# Side-chain swaps in an antibody Fv against GvpF

The target is gas vesicle protein F (GvpF) from Haloferax mediterranei.

Target sequence: MSDNLYTYGVIEQEDIELEIDGVAGAERVYTVDYRTLSAVVSDIDTTDPERTDEDVQVHNTVLQHVLEYDGGRTVVPMSFGMAFKNGRTLKGVMRGARRALRSALNDIEGTVELGVKIITSSEGGVSHDAIRADIGDRLSELSINETENDLFSDRLVVNKSYLVARDRRDDFDAAIDTIEEEYGDELTVQYTGPWAPYNFVDIHIGADQQRGR

Starting heavy and light chains, each numbered sequentially: VH: EVQLVESGGGLVKPGGSLRLSCAASGFTFSKYAMHWVRQTPEKRLEWVATISSYGSTTYFPDSVKGRFTISRDNAKNSLYLQMNSLRAEDTAVYYCARHTYYDFWKQHKAFDVWGQGTTVTVSS VL: DIVMTQTPLSLSVTPGQPASISCKSSQELYHSLNEDYLNWYLQKPGQSPQLLIYYVSKRASGVPDRFSGSGSGTDFTLKISRVEAEDVGVYYCMQATHRPYTFGGGTKVEIK

Folding the sequences together gives this model.
Amino acid sequence: MSDNLYTYGVIEQEDIELEIDGVAGAERVYTVDYRTLSAVVSDIDTTDPERTDEDVQVHNTVLQHVLEYDGGRTVVPMSFGMAFKNGRTLKGVMRGARRALRSALNDIEGTVELGVKIITSSEGGVSHDAIRADIGDRLSELSINETENDLFSDRLVVNKSYLVARDRRDDFDAAIDTIEEEYGDELTVQYTGPWAPYNFVDIHIGADQQRGR
Amino acid sequence: EVQLVESGGGLVKPGGSLRLSCAASGFTFSKYAMHWVRQTPEKRLEWVATISSYGSTTYFPDSVKGRFTISRDNAKNSLYLQMNSLRAEDTAVYYCARHTYYDFWKQHKAFDVWGQGTTVTVSS
Amino acid sequence: DIVMTQTPLSLSVTPGQPASISCKSSQELYHSLNEDYLNWYLQKPGQSPQLLIYYVSKRASGVPDRFSGSGSGTDFTLKISRVEAEDVGVYYCMQATHRPYTFGGGTKVEIK
Repeated sequence: MSDNLYTYGVIEQEDIELEIDGVAGAERVYTVDYRTLSAVVSDIDTTDPERTDEDVQVHNTVLQHVLEYDGGRTVVPMSFGMAFKNGRTLKGVMRGARRALRSALNDIEGTVELGVKIITSSEGGVSHDAIRADIGDRLSELSINETENDLFSDRLVVNKSYLVARDRRDDFDAAIDTIEEEYGDELTVQYTGPWAPYNFVDIHIGADQQRGR
Repeated sequence: EVQLVESGGGLVKPGGSLRLSCAASGFTFSKYAMHWVRQTPEKRLEWVATISSYGSTTYFPDSVKGRFTISRDNAKNSLYLQMNSLRAEDTAVYYCARHTYYDFWKQHKAFDVWGQGTTVTVSS
Repeated sequence: DIVMTQTPLSLSVTPGQPASISCKSSQELYHSLNEDYLNWYLQKPGQSPQLLIYYVSKRASGVPDRFSGSGSGTDFTLKISRVEAEDVGVYYCMQATHRPYTFGGGTKVEIK
């Protein structure tokens, strides 16, 4: 039995154990405590896990499950591939990053991330500015914060991530449905989530800890 | 065959202006976002500008924002960089580069075709 | 701005031997769902840069399978399993996750 731990993210201290698929064929996801924090982990036979599309998807699915499990919680997500040789090493990293982790948890408390991409039809005559103004006003009113991703094609008129309070999520879902209904075949909407708020945390833990030695 | 050819480089005094051109051939130019990237005499690569496939969106780093303008003419398969208020630190080889083609739903952010470059020297 | 730090600054490699180049970012490069836009370019002597690897590990068209990329978060690696004479040049990593897009300082690879 290996002592290595693969890390998915950090939550407020809570005992969790889930029998779900994890990275590298793990069948159990659980927590390791450090003071007021818990790391969400699974067992792994290496500290250098292979990055595959399948395991990246598993990593994100585990985080989504923890985000929503048993009434939901605030989750600070970690990048793929953070594995430590044992619990002591993991706790040492959490100790070094405690202030950053606490700050991140506070910044995103009670929130989820929702993704919205919208393209115009190939025959569209719809004004980009009019669409952006209409949709922007409606979705921004329902969110705490937003980030805009790059627009490389003129057909891609909305490419945003939204930070949304959990108690406004149903309203946000309804707004998306209304937008799809109102615009019909003029637009195609991709609506994703909920996710741990990847785009709304300042996560320096891997860089700072690795660069420290 | 896909090809990008830059032109318009030269020697210019600080405070001066230059306009670079990039002629594209061998692909459907209007389907691709385009970039300018420069290489300094110290061989550092610096991203300079981006323009969307039909030009409605442009991006610049702070170091050139407000001084440089990027444009394109899809009918002429041409990309342009207007450089104003030039400084010594703008001295570089300027490349045009093609953004990788991407699925609207899955982004790729790489420069898959580069031109040969055109040299800009800003000196008194 | 995200600083990309490459090591080593130069490599002198006997033909047929492996080479490894590190690229470290000053902050995490993932965007939603671990989308790391980390690319590698090779500039051969007297030529413009050419794309080798994009999206951390995907080889560009025509790139031999002796080139491989790996990594996540802040630590990325380009490996050449067996260096050939045509692999000589300067290797650059680039992140495109966050604007401004930034390049590493380069790693010069030479044949010993």

Every structure here is computed, and every verdict on binding rests on a prediction rather than a measurement.

1. What does light p.Asn34Tyr do to the starting design, our first reference? The mutant comes out far behind in the prediction. In CDR-L1, light Asn34 lies against target Ser79 and Phe80 and hydrogen-bonds to target Arg51, Asn60 and the Phe80 backbone. With tyrosine, the complex cannot be modelled reliably, so its contacts are unknown. A large ring probably fits poorly where a small amide meets closely spaced polar partners.

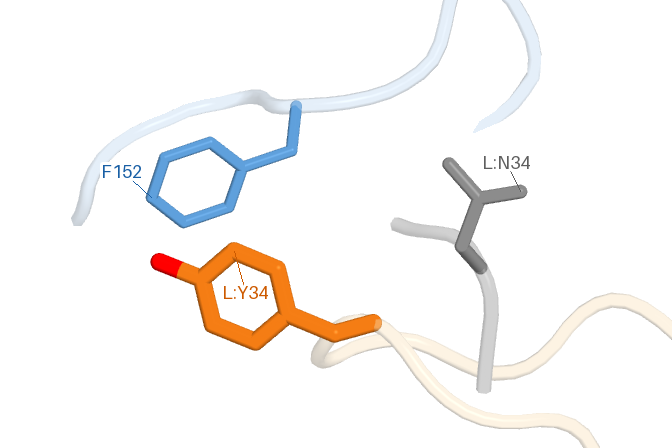
Light p.Asn34Tyr is shown with target Phe152, the old binder laid onto the new pose, with the old side chain gray, the new one orange and the target blue. In every panel, a dashed line is a polar contact in that particular model; the discussion ignores those that don't recur across predictions.

2. How does light p.His31Leu fare in the same loop? The calculation strongly disfavors it. Light His31 rests against target Asn149 and hydrogen-bonds to it, whereas the leucine mutant yields no dependable placement on the target. A leucine side chain cannot form hydrogen bonds, which suggests that this position needs a polar group. The starting design remains the reference.

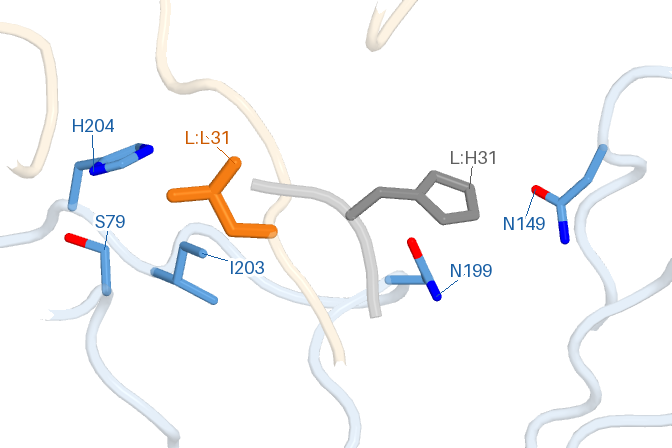
Light p.His31Leu is shown with target Ser79, Asn149, Asn199, Ile203 and His204.

3. What happens when light p.His31Gln and light p.Asp36Gln are made together? The pair is predicted to improve binding, and this mutant becomes the reference. Light Gln31 keeps the hydrogen bond to target Asn149, though not the close packing. Light Asp36 only grazes target Arg51, while the longer Gln36 lies against it and forms a hydrogen bond. Elsewhere, heavy Tyr54, light Asp75 and light Arg99 gain packing with target Glu123, Ala207 and Asp150, respectively. Reach may matter more than negative charge at light position 36, but neither swap can be credited alone.

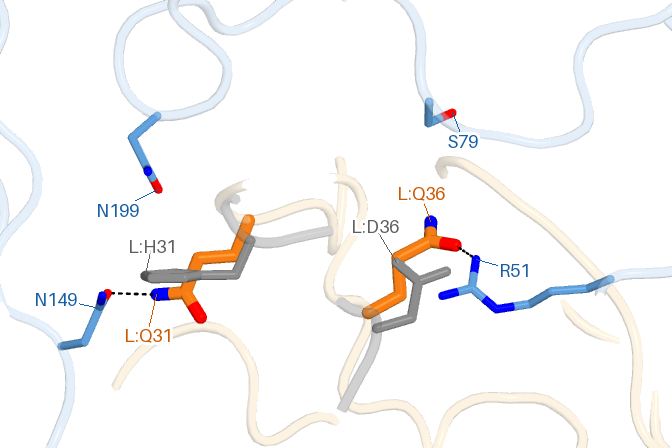
Light p.His31Gln and p.Asp36Gln are shown with target Arg51, Ser79, Asn149 and Asn199.

4. What is the effect of heavy p.Gln107Glu, in CDR-H3? The prediction is essentially unchanged, so the reference stays. Glutamate has nearly the shape of glutamine and leans on target Phe152 as glutamine does. Nearby, heavy Trp105 loses contact with target Lys117, and the backbone of heavy Phe104 takes over the hydrogen bond. Heavy Phe104 also gains contact with target Leu156, while heavy Tyr102 stops packing against target Ser153. These shifts may offset one another, and the added charge appears tolerated.

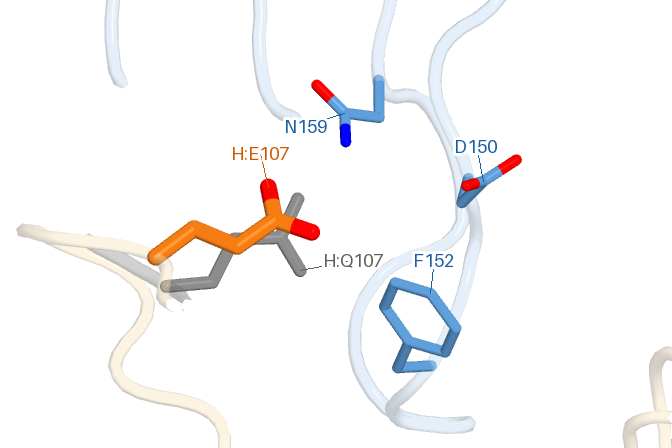
Heavy p.Gln107Glu is shown with target Asp150, Phe152 and Asn159.

5. How does heavy p.Gln107Leu compare with the reference? It brings a large predicted loss. Leucine still touches target Phe152, but heavy Gly55 loses its backbone hydrogen bond to target Asp154, and heavy Trp105 parts from target Lys117. New contacts, including a salt bridge from light Asp75 to target Arg211, evidently do not compensate. The glutamate mutant also separates that tryptophan from the lysine, so this change alone is an unlikely cause. A polar tip at heavy position 107 may help the loop sit well.

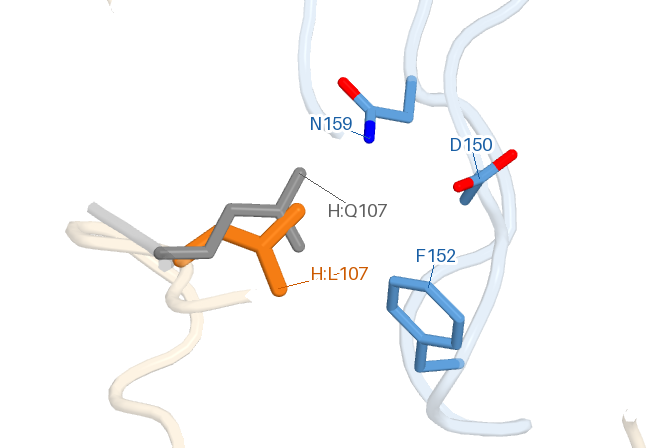
Heavy p.Gln107Leu is shown with target Asp150, Phe152 and Asn159.

6. What does an aromatic ring do here, in heavy p.Gln107Tyr? This swap is expected to hurt badly, and glutamine stays. The tyrosine leaves target Phe152 and only brushes target Lys117 and Asn159. Heavy Lys106 gains a salt bridge to target Asp53, but the bond between heavy Gly55 and target Asp154 disappears, as it does with leucine. Together, the variants suggest that this position suits a slender polar side chain better than a branched or bulky one.

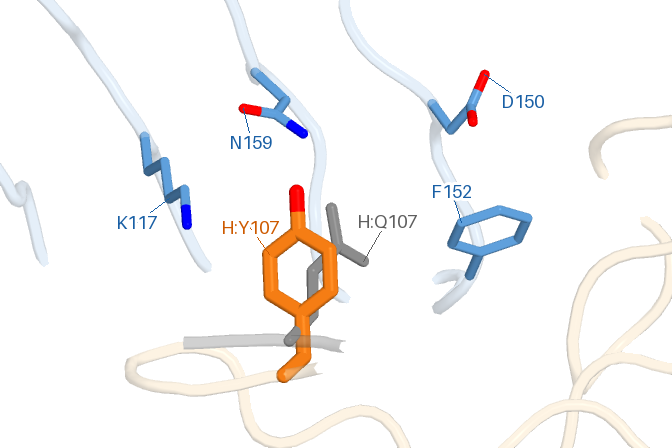
Heavy p.Gln107Tyr is shown with target Lys117, Asp150, Phe152 and Asn159.

7. What follows from heavy p.Trp105Thr, also in CDR-H3? The mutant comes out slightly ahead in the prediction and becomes the reference. Heavy Trp105 lies across target Lys117, Ile119, Thr188 and Gln190, with a backbone hydrogen bond to the lysine, while threonine makes no lasting contact. Light Ser72 gains a hydrogen bond to target Arg213, and some packing by light Glu28 and Arg99 is lost. The contacts do not readily explain the gain, but the tryptophan appears dispensable despite its broad footprint.

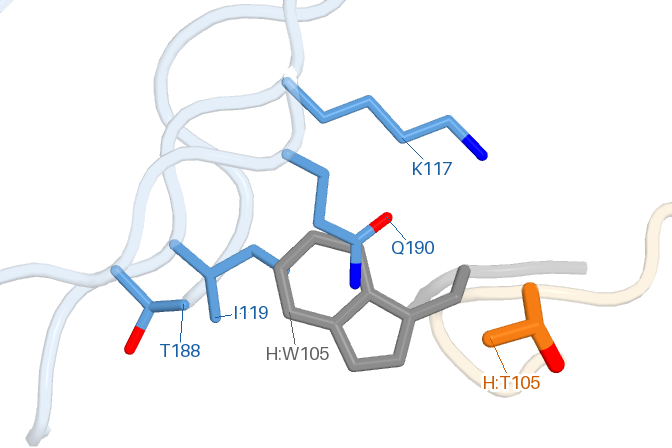
Heavy p.Trp105Thr is shown with target Lys117, Ile119, Thr188 and Gln190.

8. Where does heavy p.Lys109Arg, further along CDR-H3, leave the design? The calculation puts it about level with the reference, and the swap is not kept. Both side chains form a salt bridge with target Asp150 and touch target Phe152, and arginine also packs against the aspartate. One long, positively charged side chain seems to stand in for the other, with no evident benefit from the extra contact.

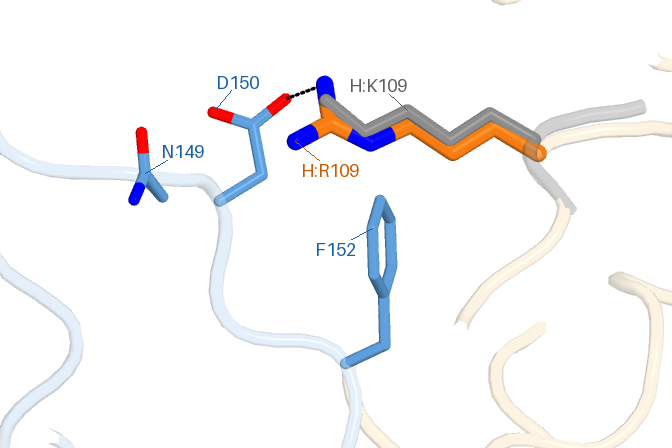
Heavy p.Lys109Arg is shown with target Asn149, Asp150 and Phe152.

9. What comes of removing a hydroxyl from CDR-L1 with light p.Ser32Ala? Predicted binding hardly moves, and serine stays. Light Ser32 hydrogen-bonds to target Glu113, Ser161 and Asn199, whereas alanine gives up these bonds and settles against target Tyr198. Light Glu28 and Tyr30 also gain packing with target Ile203 and Pro77, respectively. The new packing may balance the loss, especially since interface hydrogen bonds often merely replace bonds to water.

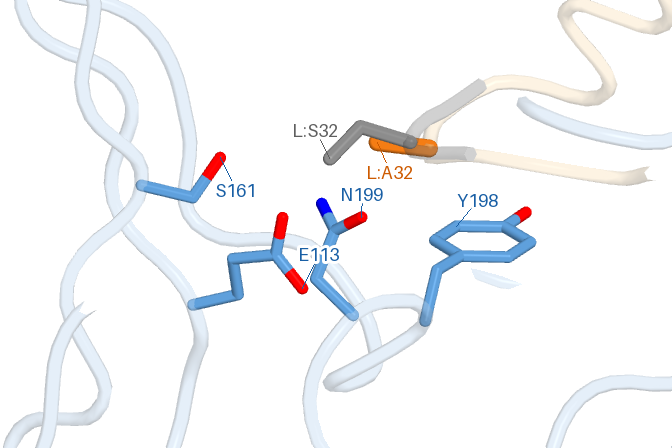
Light p.Ser32Ala is shown with target Glu113, Ser161, Tyr198 and Asn199.

10. How does the design respond to heavy p.Lys109Tyr? The swap is predicted to impair binding and is set aside. Tyrosine keeps the contact with target Phe152 but has no salt bridge to target Asp150. In the light chain, Tyr30 loses a hydrogen bond to the backbone of target Pro77 and packing with target Ser79, while Ser32 loses its bond to target Asn199. One possible reading is that the rigid ring disturbs how both chains sit on the target.

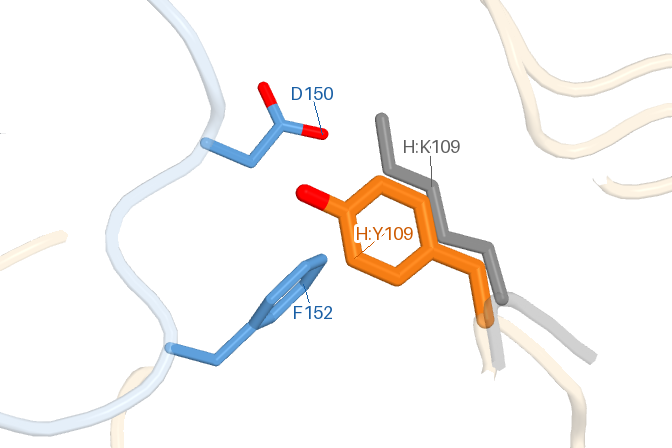
Heavy p.Lys109Tyr is shown with target Asp150 and Phe152.

11. What about an amide at that position, heavy p.Lys109Gln? The calculation slightly favors it, making this mutant the reference. Glutamine also gives up the salt bridge to target Asp150 while staying against target Phe152. Light Ser57 gains a hydrogen bond to the backbone of target Arg51, and light Arg99 regains packing with target Asp150. Charge therefore seems unnecessary at heavy position 109. Lysine, arginine and glutamine share a flexible stem and a polar end, which may be what sets them apart from tyrosine.

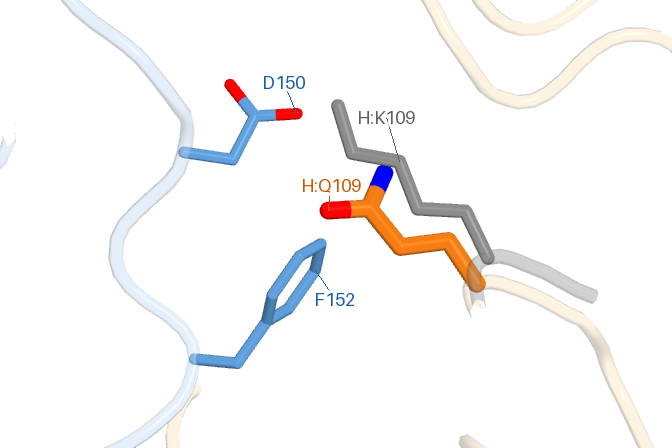
Heavy p.Lys109Gln is shown with target Asp150 and Phe152.

12. What does heavy p.His99Met do at the base of CDR-H3? The result is a large predicted loss, so histidine stays. Heavy His99 is among the residues surrounding target Phe152, along with heavy Ala33, Thr50 and Tyr102. The methionine mutant gives no trustworthy model of the complex from which to read new contacts. The flat, polar histidine ring may shape this pocket in a way that a flexible thioether cannot.

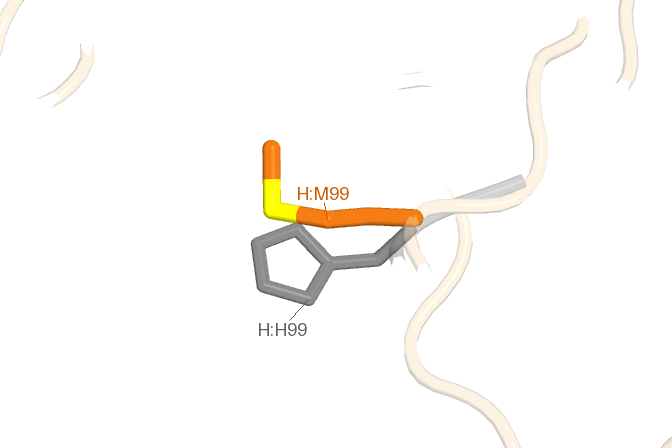
Heavy p.His99Met is shown with the old binder laid onto the new pose and no target residue near enough to draw.

13. How does light p.Arg99Tyr, in CDR-L3, turn out? It falls far behind the reference in the prediction and is dropped. Light Arg99 lies against target Asp150 and forms a salt bridge with it, but with tyrosine the binder's placement becomes uncertain. Since heavy position 109 is now neutral, this arginine is the remaining charged partner for the aspartate. Losing that charge is a plausible cause, although the shape of the ring could also contribute.

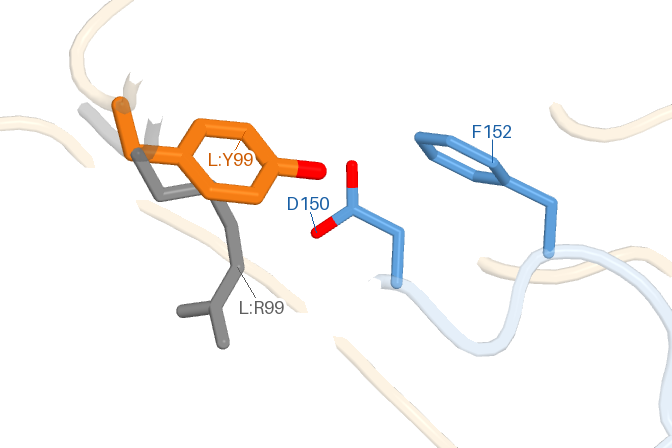
Light p.Arg99Tyr is shown with target Asp150 and Phe152.

14. What happens with heavy p.Tyr59Ile, in CDR-H2? The swap is expected to hurt, and the reference stands. Heavy Tyr59 rests against target Asp150 and hydrogen-bonds to the backbone of target Leu151. Isoleucine, shorter and without a hydroxyl, scarcely reaches the aspartate. Light Arg99 also loses its packing there, and light Ser32 loses bonds to target Glu113 and Ser161. Tyrosine's length and polar tip both seem suited to this target loop.

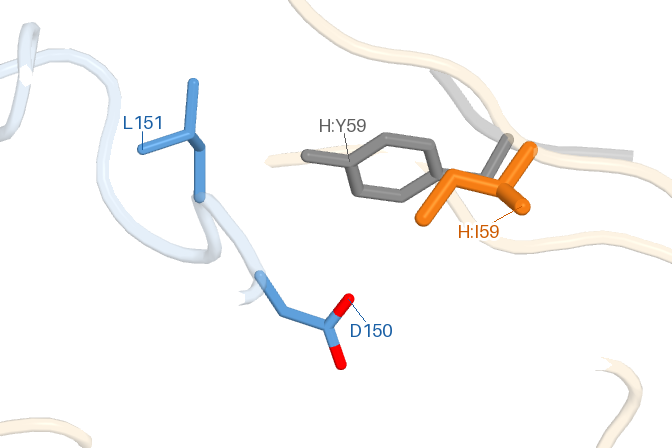
Heavy p.Tyr59Ile is shown with target Asp150 and Leu151.

The best design overall is mutant 11, which carries light p.His31Gln, light p.Asp36Gln, heavy p.Trp105Thr and heavy p.Lys109Gln. It comes out far ahead of the start in the prediction, and its interface is modelled with confidence.

Final sequences: VH: EVQLVESGGGLVKPGGSLRLSCAASGFTFSKYAMHWVRQTPEKRLEWVATISSYGSTTYFPDSVKGRFTISRDNAKNSLYLQMNSLRAEDTAVYYCARHTYYDFTKQHQAFDVWGQGTTVTVSS VL: DIVMTQTPLSLSVTPGQPASISCKSSQELYQSLNEQYLNWYLQKPGQSPQLLIYYVSKRASGVPDRFSGSGSGTDFTLKISRVEAEDVGVYYCMQATHRPYTFGGGTKVEIK

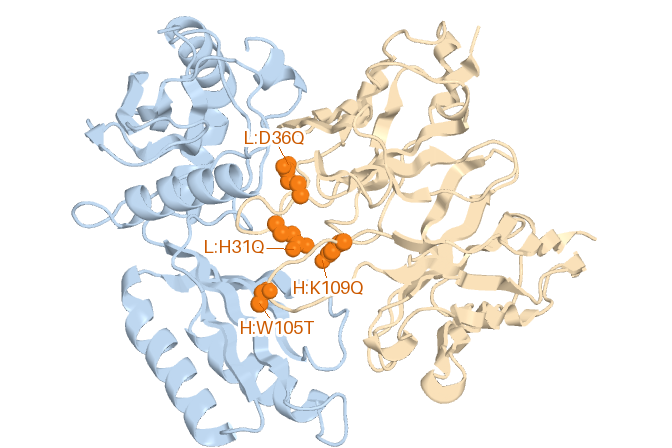
The whole final complex is shown with the target pale blue, the binder pale orange and the side chains that differ from the start as orange spheres.

Against GvpF, the predictions favor a binder that encloses the target loop from Asp150 to Asp154. Target Phe152 sits among heavy-chain side chains, with histidine preferred to methionine at heavy position 99. Target Asp150 is well served by the positive charge of light Arg99 and the long, hydroxyl-tipped ring of heavy Tyr59. Heavy residues 52 to 56 hydrogen-bond to target Asp154, though no swap tests them.

In CDR-L1, the calculation favors polar side chains: a small amide at light position 34 beside target Asn60 and Phe80, and the glutamine pair at light positions 31 and 36, toward target Asn149 and Arg51. In CDR-H3, it favors flexible polar side chains at heavy positions 107 and 109. The heavy Trp105 ring, the heavy Lys109 charge and the light Ser32 hydroxyl all appear optional. The predictions advise against tyrosine at light 34, light 99, heavy 107 or heavy 109, and against nonpolar replacements like those tried at light 31 and heavy 59, 99 and 107.